The starting design is a 63-residue minibinder with three helices and a C-terminal tail, modelled against a bacterial glucose 1-dehydrogenase.

Target sequence: MRLQGKVAIVTGGSSGIGRASAERFAREGARVVVADFDRERGQQVADAIRQSGGTAIFVPVDVSDSTQVAQLVEMTLETYGGIDILVNNAGVLLFGNALDTSEQDWNRVIAINLTGTFLVSKAVLPHMIARGGGSIINVSSSTGAHDAGPNTVAYVTSKGGVTLLTRAMAIDHARHNVRVNAVAPGPTDTPMLRDALSAEQLAAFAATFPMGRLGRPEELANAILFLASDEASFVTGAILAVDGGQTAQV

Starting design: SETLLQYALRLLRLALERGEQGDDDAGIYAENAMFFVPFHPDDPEVDKILKEFADKNIIIRVG

Predicted starting complex, target first:
């Protein structure tokens, strides 16, 4: 078990990459905190992990709210006695260019994607340092970390910010034995996507990518697991593209 | 291609509909639609849907 005895917080852990990471971490022996704004889905994930023989709790949190972030850390310490791993996965997407995007919506995207990543990291860092180290994994995006795209100005900017925040924290906390890395995911195949597109449509879309297929949430979770594990002990400040080669083309 | 354009439009419409309802499934469609949009940045129907997102202040949970 690659995470035996580790305490891991996964924000945005109720769905997608966050859920896949929380489930994989529990299977690898971690004690998991599913941290999410969605109380119902978050509790369901924690319950499913426990029903499969893992260790998990759910803690409700809006990562843009420093009081709720402090409560998340407090609950984690009360339940598990320390913090070893943080996955910053909570995020939102907003379509729009600079003319379309209101200041209010821009601020909301920044507050969740960028400020929220900073706030949770800031809150866990002292406890990681006190335990002699830790691992923070930030979920950026291929659009924002390695390239950009149209009509997502707030989102791309926020993820670009997460990318540099990752590097900055890695430099500052390397001497504390706290590693800070990011994954930059590409397009993901899910059962719900397959309900929306026919097999022919999905195949045509997938053919536009270098590997001829979309990634799976479990494949993103595998990369996050590596970065969380002691096998990555010399890896810090890395921005790992997990996108099937999508951004290697640019 | 015209085929990729139709897939972009379908995913964008689903993201809009589910986003209006506050349905977290919107994130799945939106995240994948984002990879179609670079192929069709100036298409009038894509532009129309993106303006609806802006007009309705739809922010979609993802990850």
């Amino acid at each position: 078990m690659r995470l035996q005895g580790k305490v891991a917080i996964v924000t945005g852990g109720s769905s997608g990459i966050g859920r896949a990471s929380a489930e994989r971490f529990a299977r690898e022996g971690a004690r998991v905190v599913v941290a999410d704004f969605d109380r119902e889905r978050g509790q369901q994930v924690a319950d499913a992990i426990r029903q499969s023989g893992g260790t998990a709790i759910f803690v409700p949190v809006d990562v843009s709210d420093s009081t709720q972030v402090a409560q998340l850390v407090e609950m984690t310490l009360e339940t598990y006695g320390g913090i070893d791993i943080l996955v910053n996965n909570a995020g939102v997407l907003l379509f729009g260019n600079a003319l379309d995007t209101s200041e209010q919506d821009w601020n909301r995207v920044i507050a969740i994607n960028l400020t929220g990543t900073f706030l949770v990291s800031k809150a866990v860092l002292p406890h990681m340092i006190a335990r002699g180290g830790g691992s923070i994994i930030n979920v950026s995006s291929s659009t924002g970390a390695h390239d950009a795209g149209p009509n997502t100005v707030a989102y791309v900017t926020s993820k670009g910010g997460v990318t540099l925040l990752t590097r900055a924290m890695a430099i500052d906390h390397a001497r504390h034995n706290v590693r800070v890395n990011a994954v930059a995911p590409g397009p993901t195949d899910t059962p719900m996507l397959r309900d929306a597109l026919s097999a022919e449509q999905l195949a045509a879309f997938a053919a536009t990518f270098p590997m001829g297929r979309l990634g799976r949430p479990e494949e993103l979770a595998n990369a996050i697991l590596f970065l969380a594990s002691d096998e990555a002990s010399f890896v810090t400040g890395a921005i790992l593209a997990v996108d099937g080669g999508q951004t290697a083309q640019v | 291609s015209e085929t990729l354009l139709q897939y972009a439009l379908r995913l964008l419409r689903l993201a809009l509909e589910r986003g209006e309802q506050g349905d977290d499934d919107a994130g799945i469609y939106a995240e994948n639609a984002m990879f179609f949009v670079p192929f069709h940045p100036d298409d009038p129907e894509v532009d129309k849907i993106l303006k609806e997102f802006a007009d309705k202040n739809i922010i979609i949970r993802v990850g």

The binder's first two helices lie against a largely nonpolar stretch of the target that includes Met192, Leu193, Ala196 and Phe205. Its third helix covers target Phe95, while its tail forms backbone hydrogen bonds with target Gly91 and Leu93. All structures and outcomes here are computational, coming from prediction and not from an assay.

In the first trial, the predicted effect of phenylalanine 35 to tyrosine on binding, judged against the starting design, is neutral. The ring, on the second helix, still rests on target Gly186 and Pro187, and gains hydrogen bonds to target Ser142 and the Pro185 backbone. Lost contact with target Phe205 and the cost of burying a hydroxyl may offset these bonds. Phenylalanine stays.

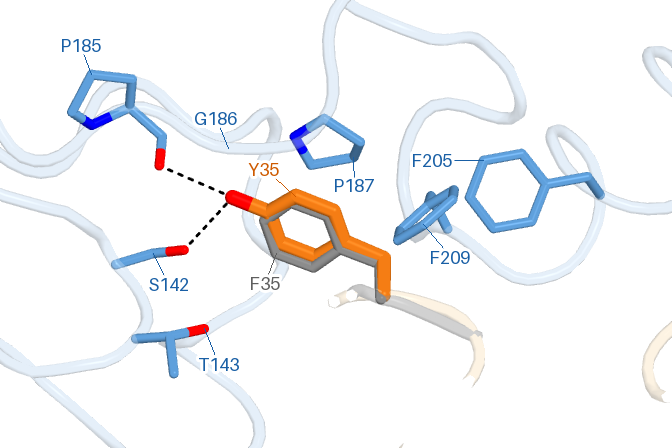
Phenylalanine 35 to tyrosine, with the old side chain gray, the new one orange, and target residues including Ser142, Pro185 and Phe205 blue. Each close-up shows one of several predicted models, with close polar atoms joined by dashes; the description keeps to bonds found in a majority of the models.

The second trial, methionine 34 to serine with phenylalanine 53 to tyrosine, is expected to leave the strength of the complex unchanged. Ser34 gives up most of methionine's packing against target Leu93, Thr152 and Tyr155, and Tyr53, on the third helix, loses hold of target Phe95. New packing by binder Ala30, Phe35 and Ile60 may compensate. Neither mutation is kept.

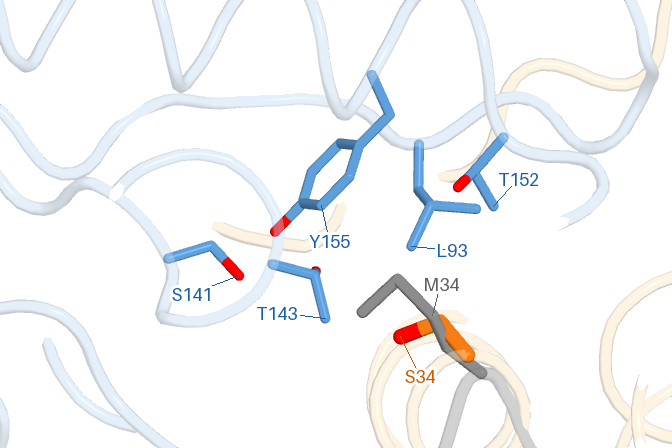
Methionine 34 to serine, beside target Leu93, Thr152 and Tyr155.

When introduced together in the third trial, arginine 10 to methionine and asparagine 57 to histidine improve predicted binding. On the first helix, Met10 trades a hydrogen bond to the target's Ala196 backbone for nonpolar contact with target Leu197. In the tail, His57 packs against and hydrogen-bonds to target Asp105, which asparagine only grazed. Either could account for the gain, and both are carried forward.

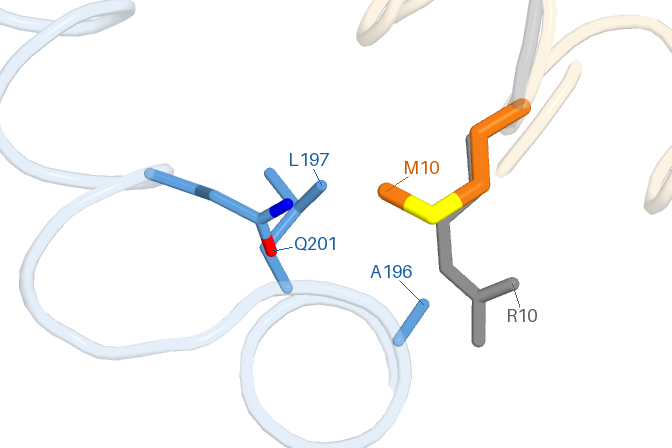
Arginine 10 to methionine, with target Ala196, Leu197 and Gln201.

The fourth trial, aspartate 24 to lysine, gives unaltered computed binding. On the second helix, Asp24 forms a salt bridge with target Arg41 but sits near the like charge of target Asp38. Lysine still touches Arg41 while removing both the bridge and that repulsion, changes that may cancel. Aspartate remains.

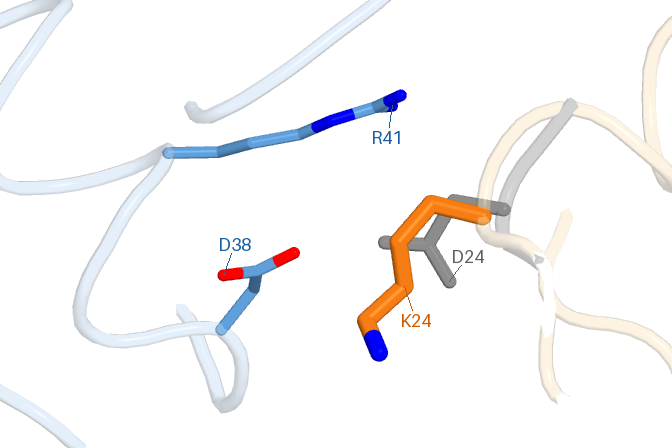
Aspartate 24 to lysine, near target Asp38 and Arg41.

In the fifth trial, the predicted effect of leucine 4 to valine with isoleucine 60 to tyrosine is neutral against the best design so far. The shorter Val4, on the first helix, draws back from target Thr208. In the tail, Tyr60 keeps the backbone bond to target Leu93 and adds contact with target Phe95. A loss may balance a gain, and the pair is set aside.

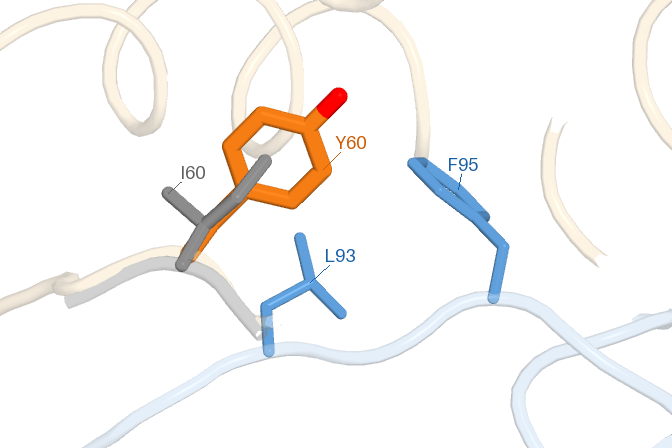
Isoleucine 60 to tyrosine, with target Leu93 and Phe95.

The sixth trial, phenylalanine 36 to leucine, is expected to strengthen the complex. Both side chains reach from the second helix to target Phe205, but the surrounding contacts shift. Binder Leu4 now meets target Ala204 and Phe205, and binder Tyr7 moves from target Ala204 to Leu197, although binder Ala30 and Phe35 lose some packing. The smaller leucine plausibly lets the first helix settle better, and it is retained.

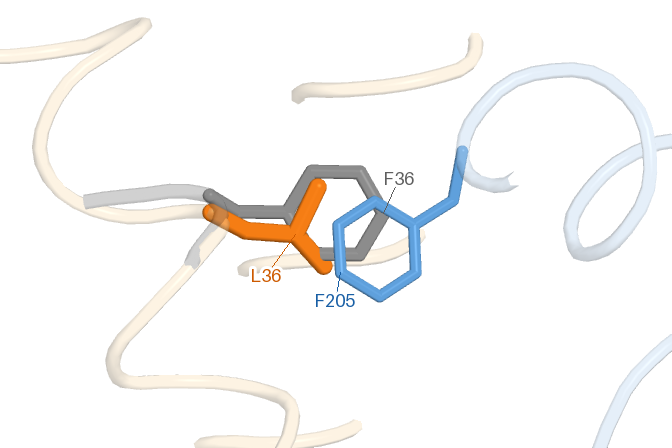
Phenylalanine 36 to leucine, against target Phe205.

When introduced in the seventh trial, tyrosine 7 to alanine improves modelled binding. Alanine loses the ring's contact with target Phe205 but still touches target Leu197 and Gln201. Further along the first helix, Leu11 and Leu14 gain contact with target Leu193 and Ala196, respectively, suggesting that the bulky ring holds this helix away from the surface. Ala7 is carried forward.

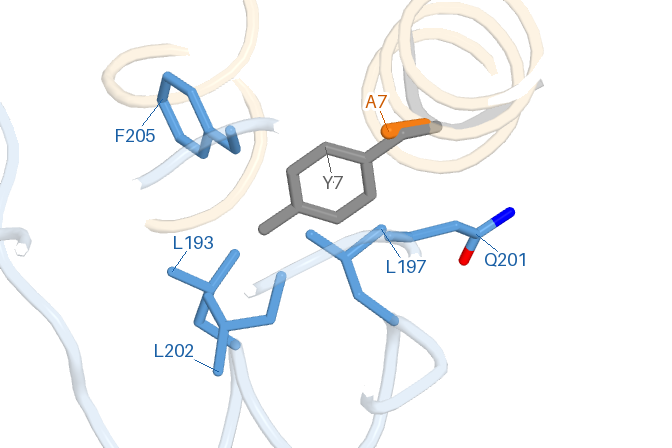
Tyrosine 7 to alanine, among target Leu193, Leu197, Gln201 and Phe205.

For the eighth trial, aspartate 47 to arginine with phenylalanine 53 to methionine, the computed result is tighter binding. Both lie on the third helix. Where aspartate has no lasting contact, Arg47 forms a salt bridge with target Asp100, which binder Lys51 relinquishes, and a hydrogen bond to target Asn151. Met53 keeps the packing against target Phe95, and binder Pro41 engages target Pro150 and Asn151. A long, positive side chain seems suited to this acidic spot, but the two contributions cannot be separated. Both mutations are kept.

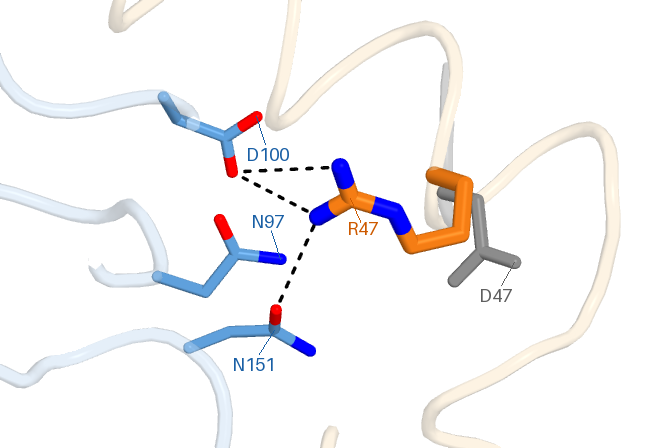
Aspartate 47 to arginine, with target Asn97, Asp100 and Asn151.

In the ninth trial, the predicted effect of alanine 7 to methionine with leucine 36 to arginine is a large reduction in binding. Met7 reaches target Phe205, as tyrosine did, whereas Arg36 only brushes the ring that leucine covered. Binder Leu11 again loses target Leu193. Renewed bulk at position 7, a charge beside a nonpolar patch, or both may be responsible, and neither mutation is adopted.

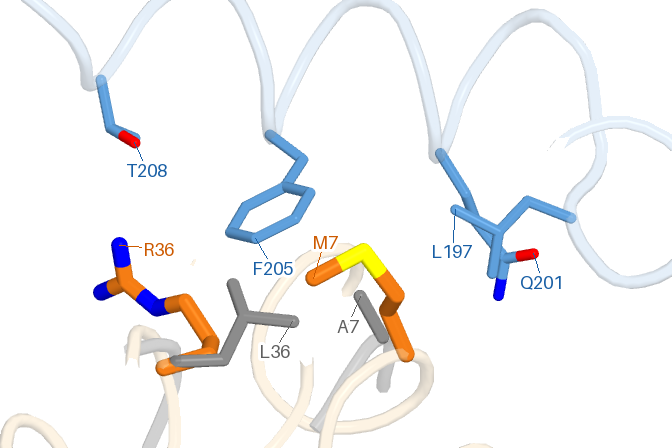
Alanine 7 to methionine and leucine 36 to arginine, with target Leu197, Gln201, Phe205 and Thr208.

The tenth trial, asparagine 32 to tryptophan with arginine 47 to serine, is expected to weaken the complex. On the second helix, Trp32 keeps asparagine's contacts with target Leu193 and Phe205, extends to target Leu197, Leu202 and Leu214, and bonds to the target's Thr188 backbone. Ser47 loses the links to target Asp100 and Asn151. That loss may outweigh the added packing, or the indole may crowd its site. The pair is dropped.

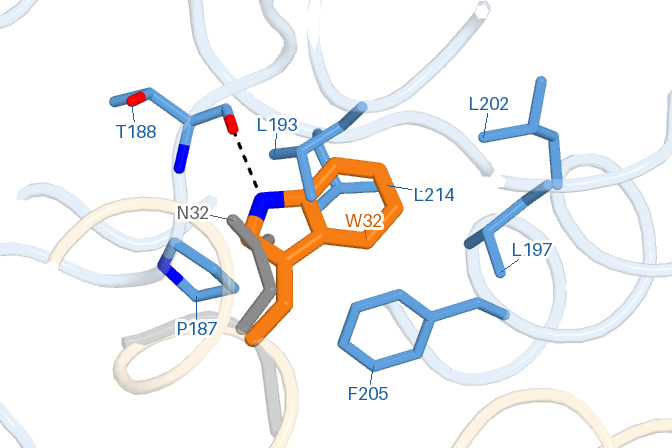
Asparagine 32 to tryptophan, among target Thr188, Leu193, Leu197, Leu202, Phe205 and Leu214.

When introduced in the eleventh trial, glutamate 31 to glutamine has no predicted effect on binding. This second-helix residue skims target Leu93 in either form, and glutamine also lightly touches target Tyr155. With so little contact, its charge appears unimportant, and glutamate stays.

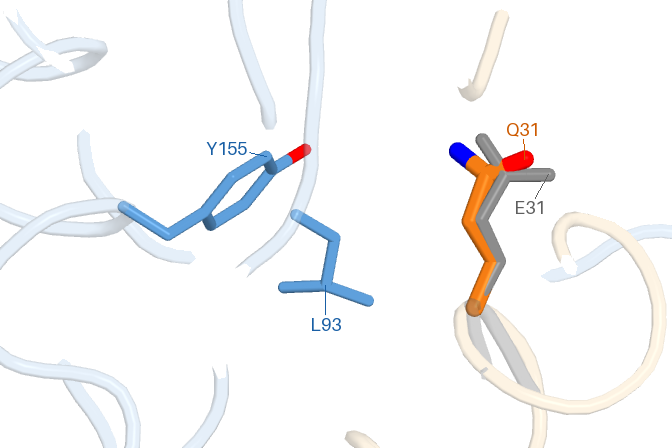
Glutamate 31 to glutamine, near target Leu93 and Tyr155.

For the twelfth trial, arginine 18 to leucine with lysine 51 to arginine, computed binding is unaltered. Position 18, on the first helix, makes no stable target contact with either side chain. Position 51, on the third, remains positive and only marginally in reach of target Asp100. Neither change is kept.

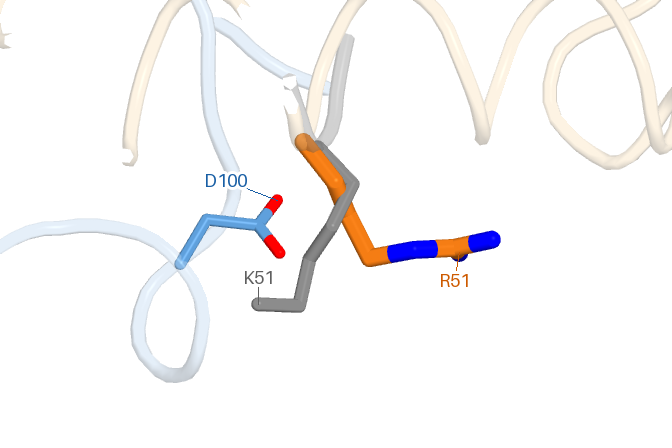
Lysine 51 to arginine, near target Asp100.

In the thirteenth trial, the modelled effect of leucine 14 to histidine is neutral. Both side chains make only glancing contact from the first helix to target Ala196. Binder Asn32 regains a hydrogen bond to the target's Thr188 backbone without evident benefit, and leucine remains.

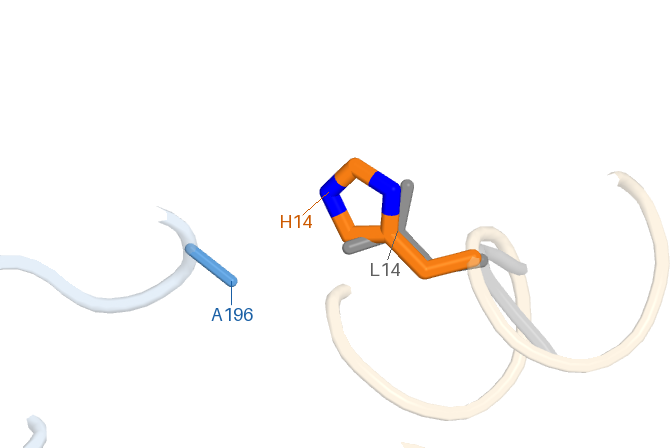
Leucine 14 to histidine, beside target Ala196.

The fourteenth trial, aspartate 24 to glutamine, is expected to leave the complex about as stable as before. Glutamine removes the like charge near target Asp38, hydrogen-bonds to target Ser14 and Ser15, and leans on target Arg41. These seemingly favorable contacts do not explain the flat result, and the mutation is not retained.

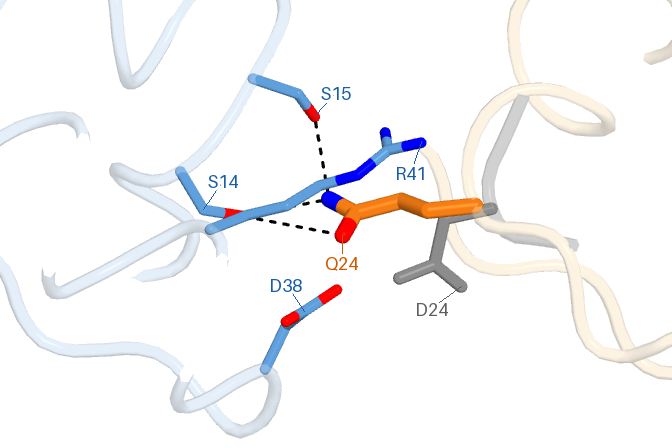
Aspartate 24 to glutamine, with target Ser14, Ser15, Asp38 and Arg41.

When introduced in the fifteenth trial, methionine 10 to tryptophan leaves predicted binding much the same. Tryptophan gives up target Leu197 and bonds to the target's Ala196 backbone, as the original arginine did. Methionine's packing therefore seems replaceable, although Met10 stays in the best design so far.

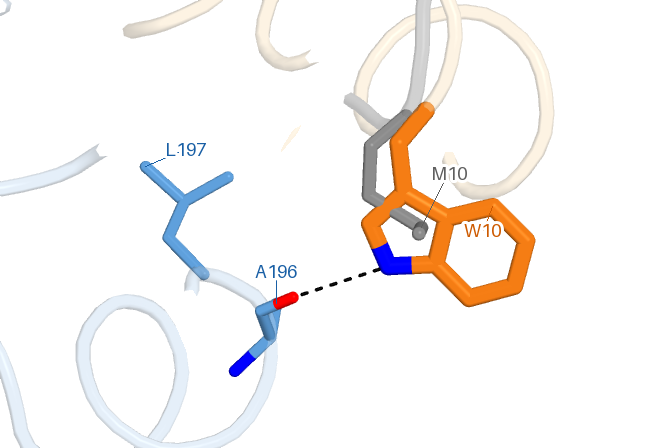
Methionine 10 to tryptophan, with target Ala196 and Leu197.

For the sixteenth trial, glutamine 6 to histidine with proline 38 to valine, the computed result is unchanged binding. Position 6, on the first helix, scarcely reaches target Gln201 either way. On the second helix, Val38 rests against target Pro150 as proline does, so one small nonpolar residue apparently substitutes for another. Neither is carried forward.

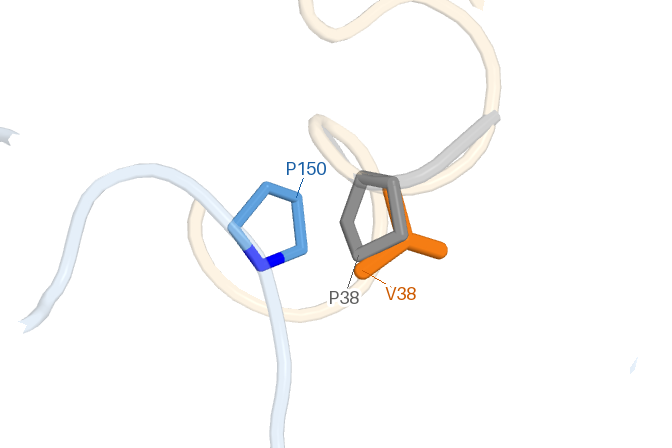
Proline 38 to valine, against target Pro150.

In the seventeenth trial, the predicted effect of arginine 61 to valine is neutral. Valine forfeits the salt bridge to target Asp36 and only grazes target Gly91 and Val92. The neighboring backbone hydrogen bonds may suffice to hold the tail. Arginine is retained.

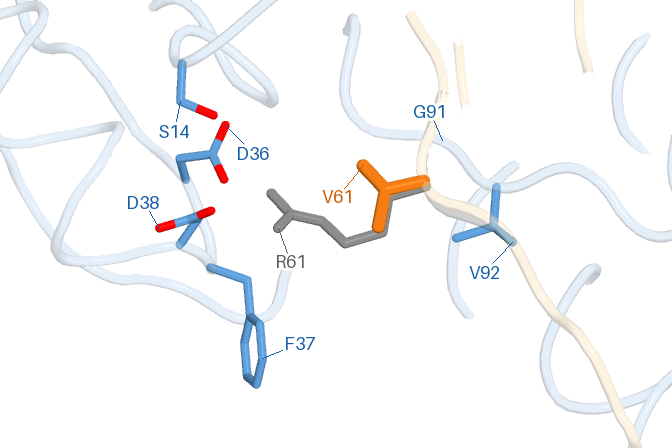
Arginine 61 to valine, with target Asp36, Asp38, Gly91 and Val92.

The eighteenth trial, arginine 61 to lysine, is expected to leave affinity unchanged. Lysine preserves the salt bridge to target Asp36 and adds a hydrogen bond to target Ser14. Taken with the valine result, this suggests that the side chain here matters little, and lysine is not adopted.

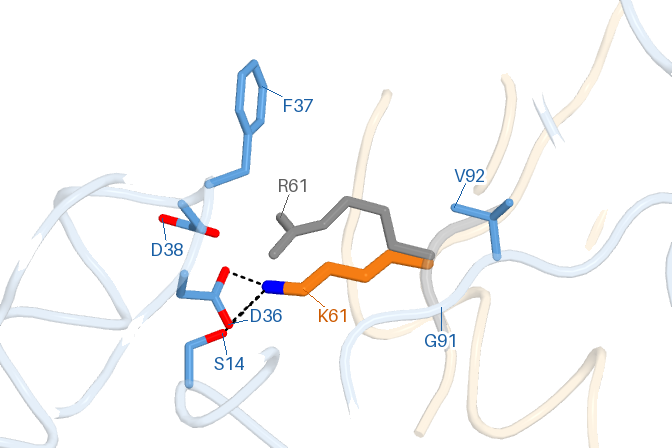
Arginine 61 to lysine, with target Ser14, Asp36 and Asp38.

The best design overall is the one from the eighth trial, which carries Ala7, Met10, Leu36, Arg47, Met53 and His57. It is predicted to bind far better than the starting design, and its interface is modelled with confidence.

Final design: SETLLQAALMLLRLALERGEQGDDDAGIYAENAMFLVPFHPDDPEVRKILKEMADKHIIIRVG

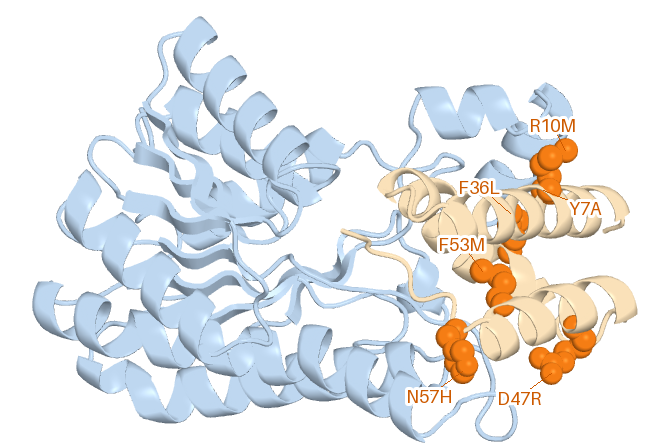
The final complex, with the target pale blue, the binder pale orange, and side chains that differ from the start as orange spheres.

The predictions favor a binder that fits closely over target Leu193, Leu197 and Phe205 with nonpolar side chains of modest size. Alanine at binder position 7 and leucine at 36 have the clearest support, since each alone outperforms an aromatic residue. Binder Leu11, Ile28, Tyr29 and Phe35 extend this surface, while Leu50 and Met53 cover target Phe95. At the polar edge, the favored designs place arginine at 47, facing target Asp100 and Asn151, and histidine at 57, facing target Asp105, though both are supported only by paired mutations.

The tail appears to rely on backbone pairing with target Gly91 and Leu93, and extra hydrogen bonds from binder positions 24, 35 and 61 bring no predicted gain. The combinations to avoid are bulk at 7 with a charge at 36, and tryptophan at 32 with loss of Arg47. Against this target, the predictions appear to reward a close fit more than added contact alone.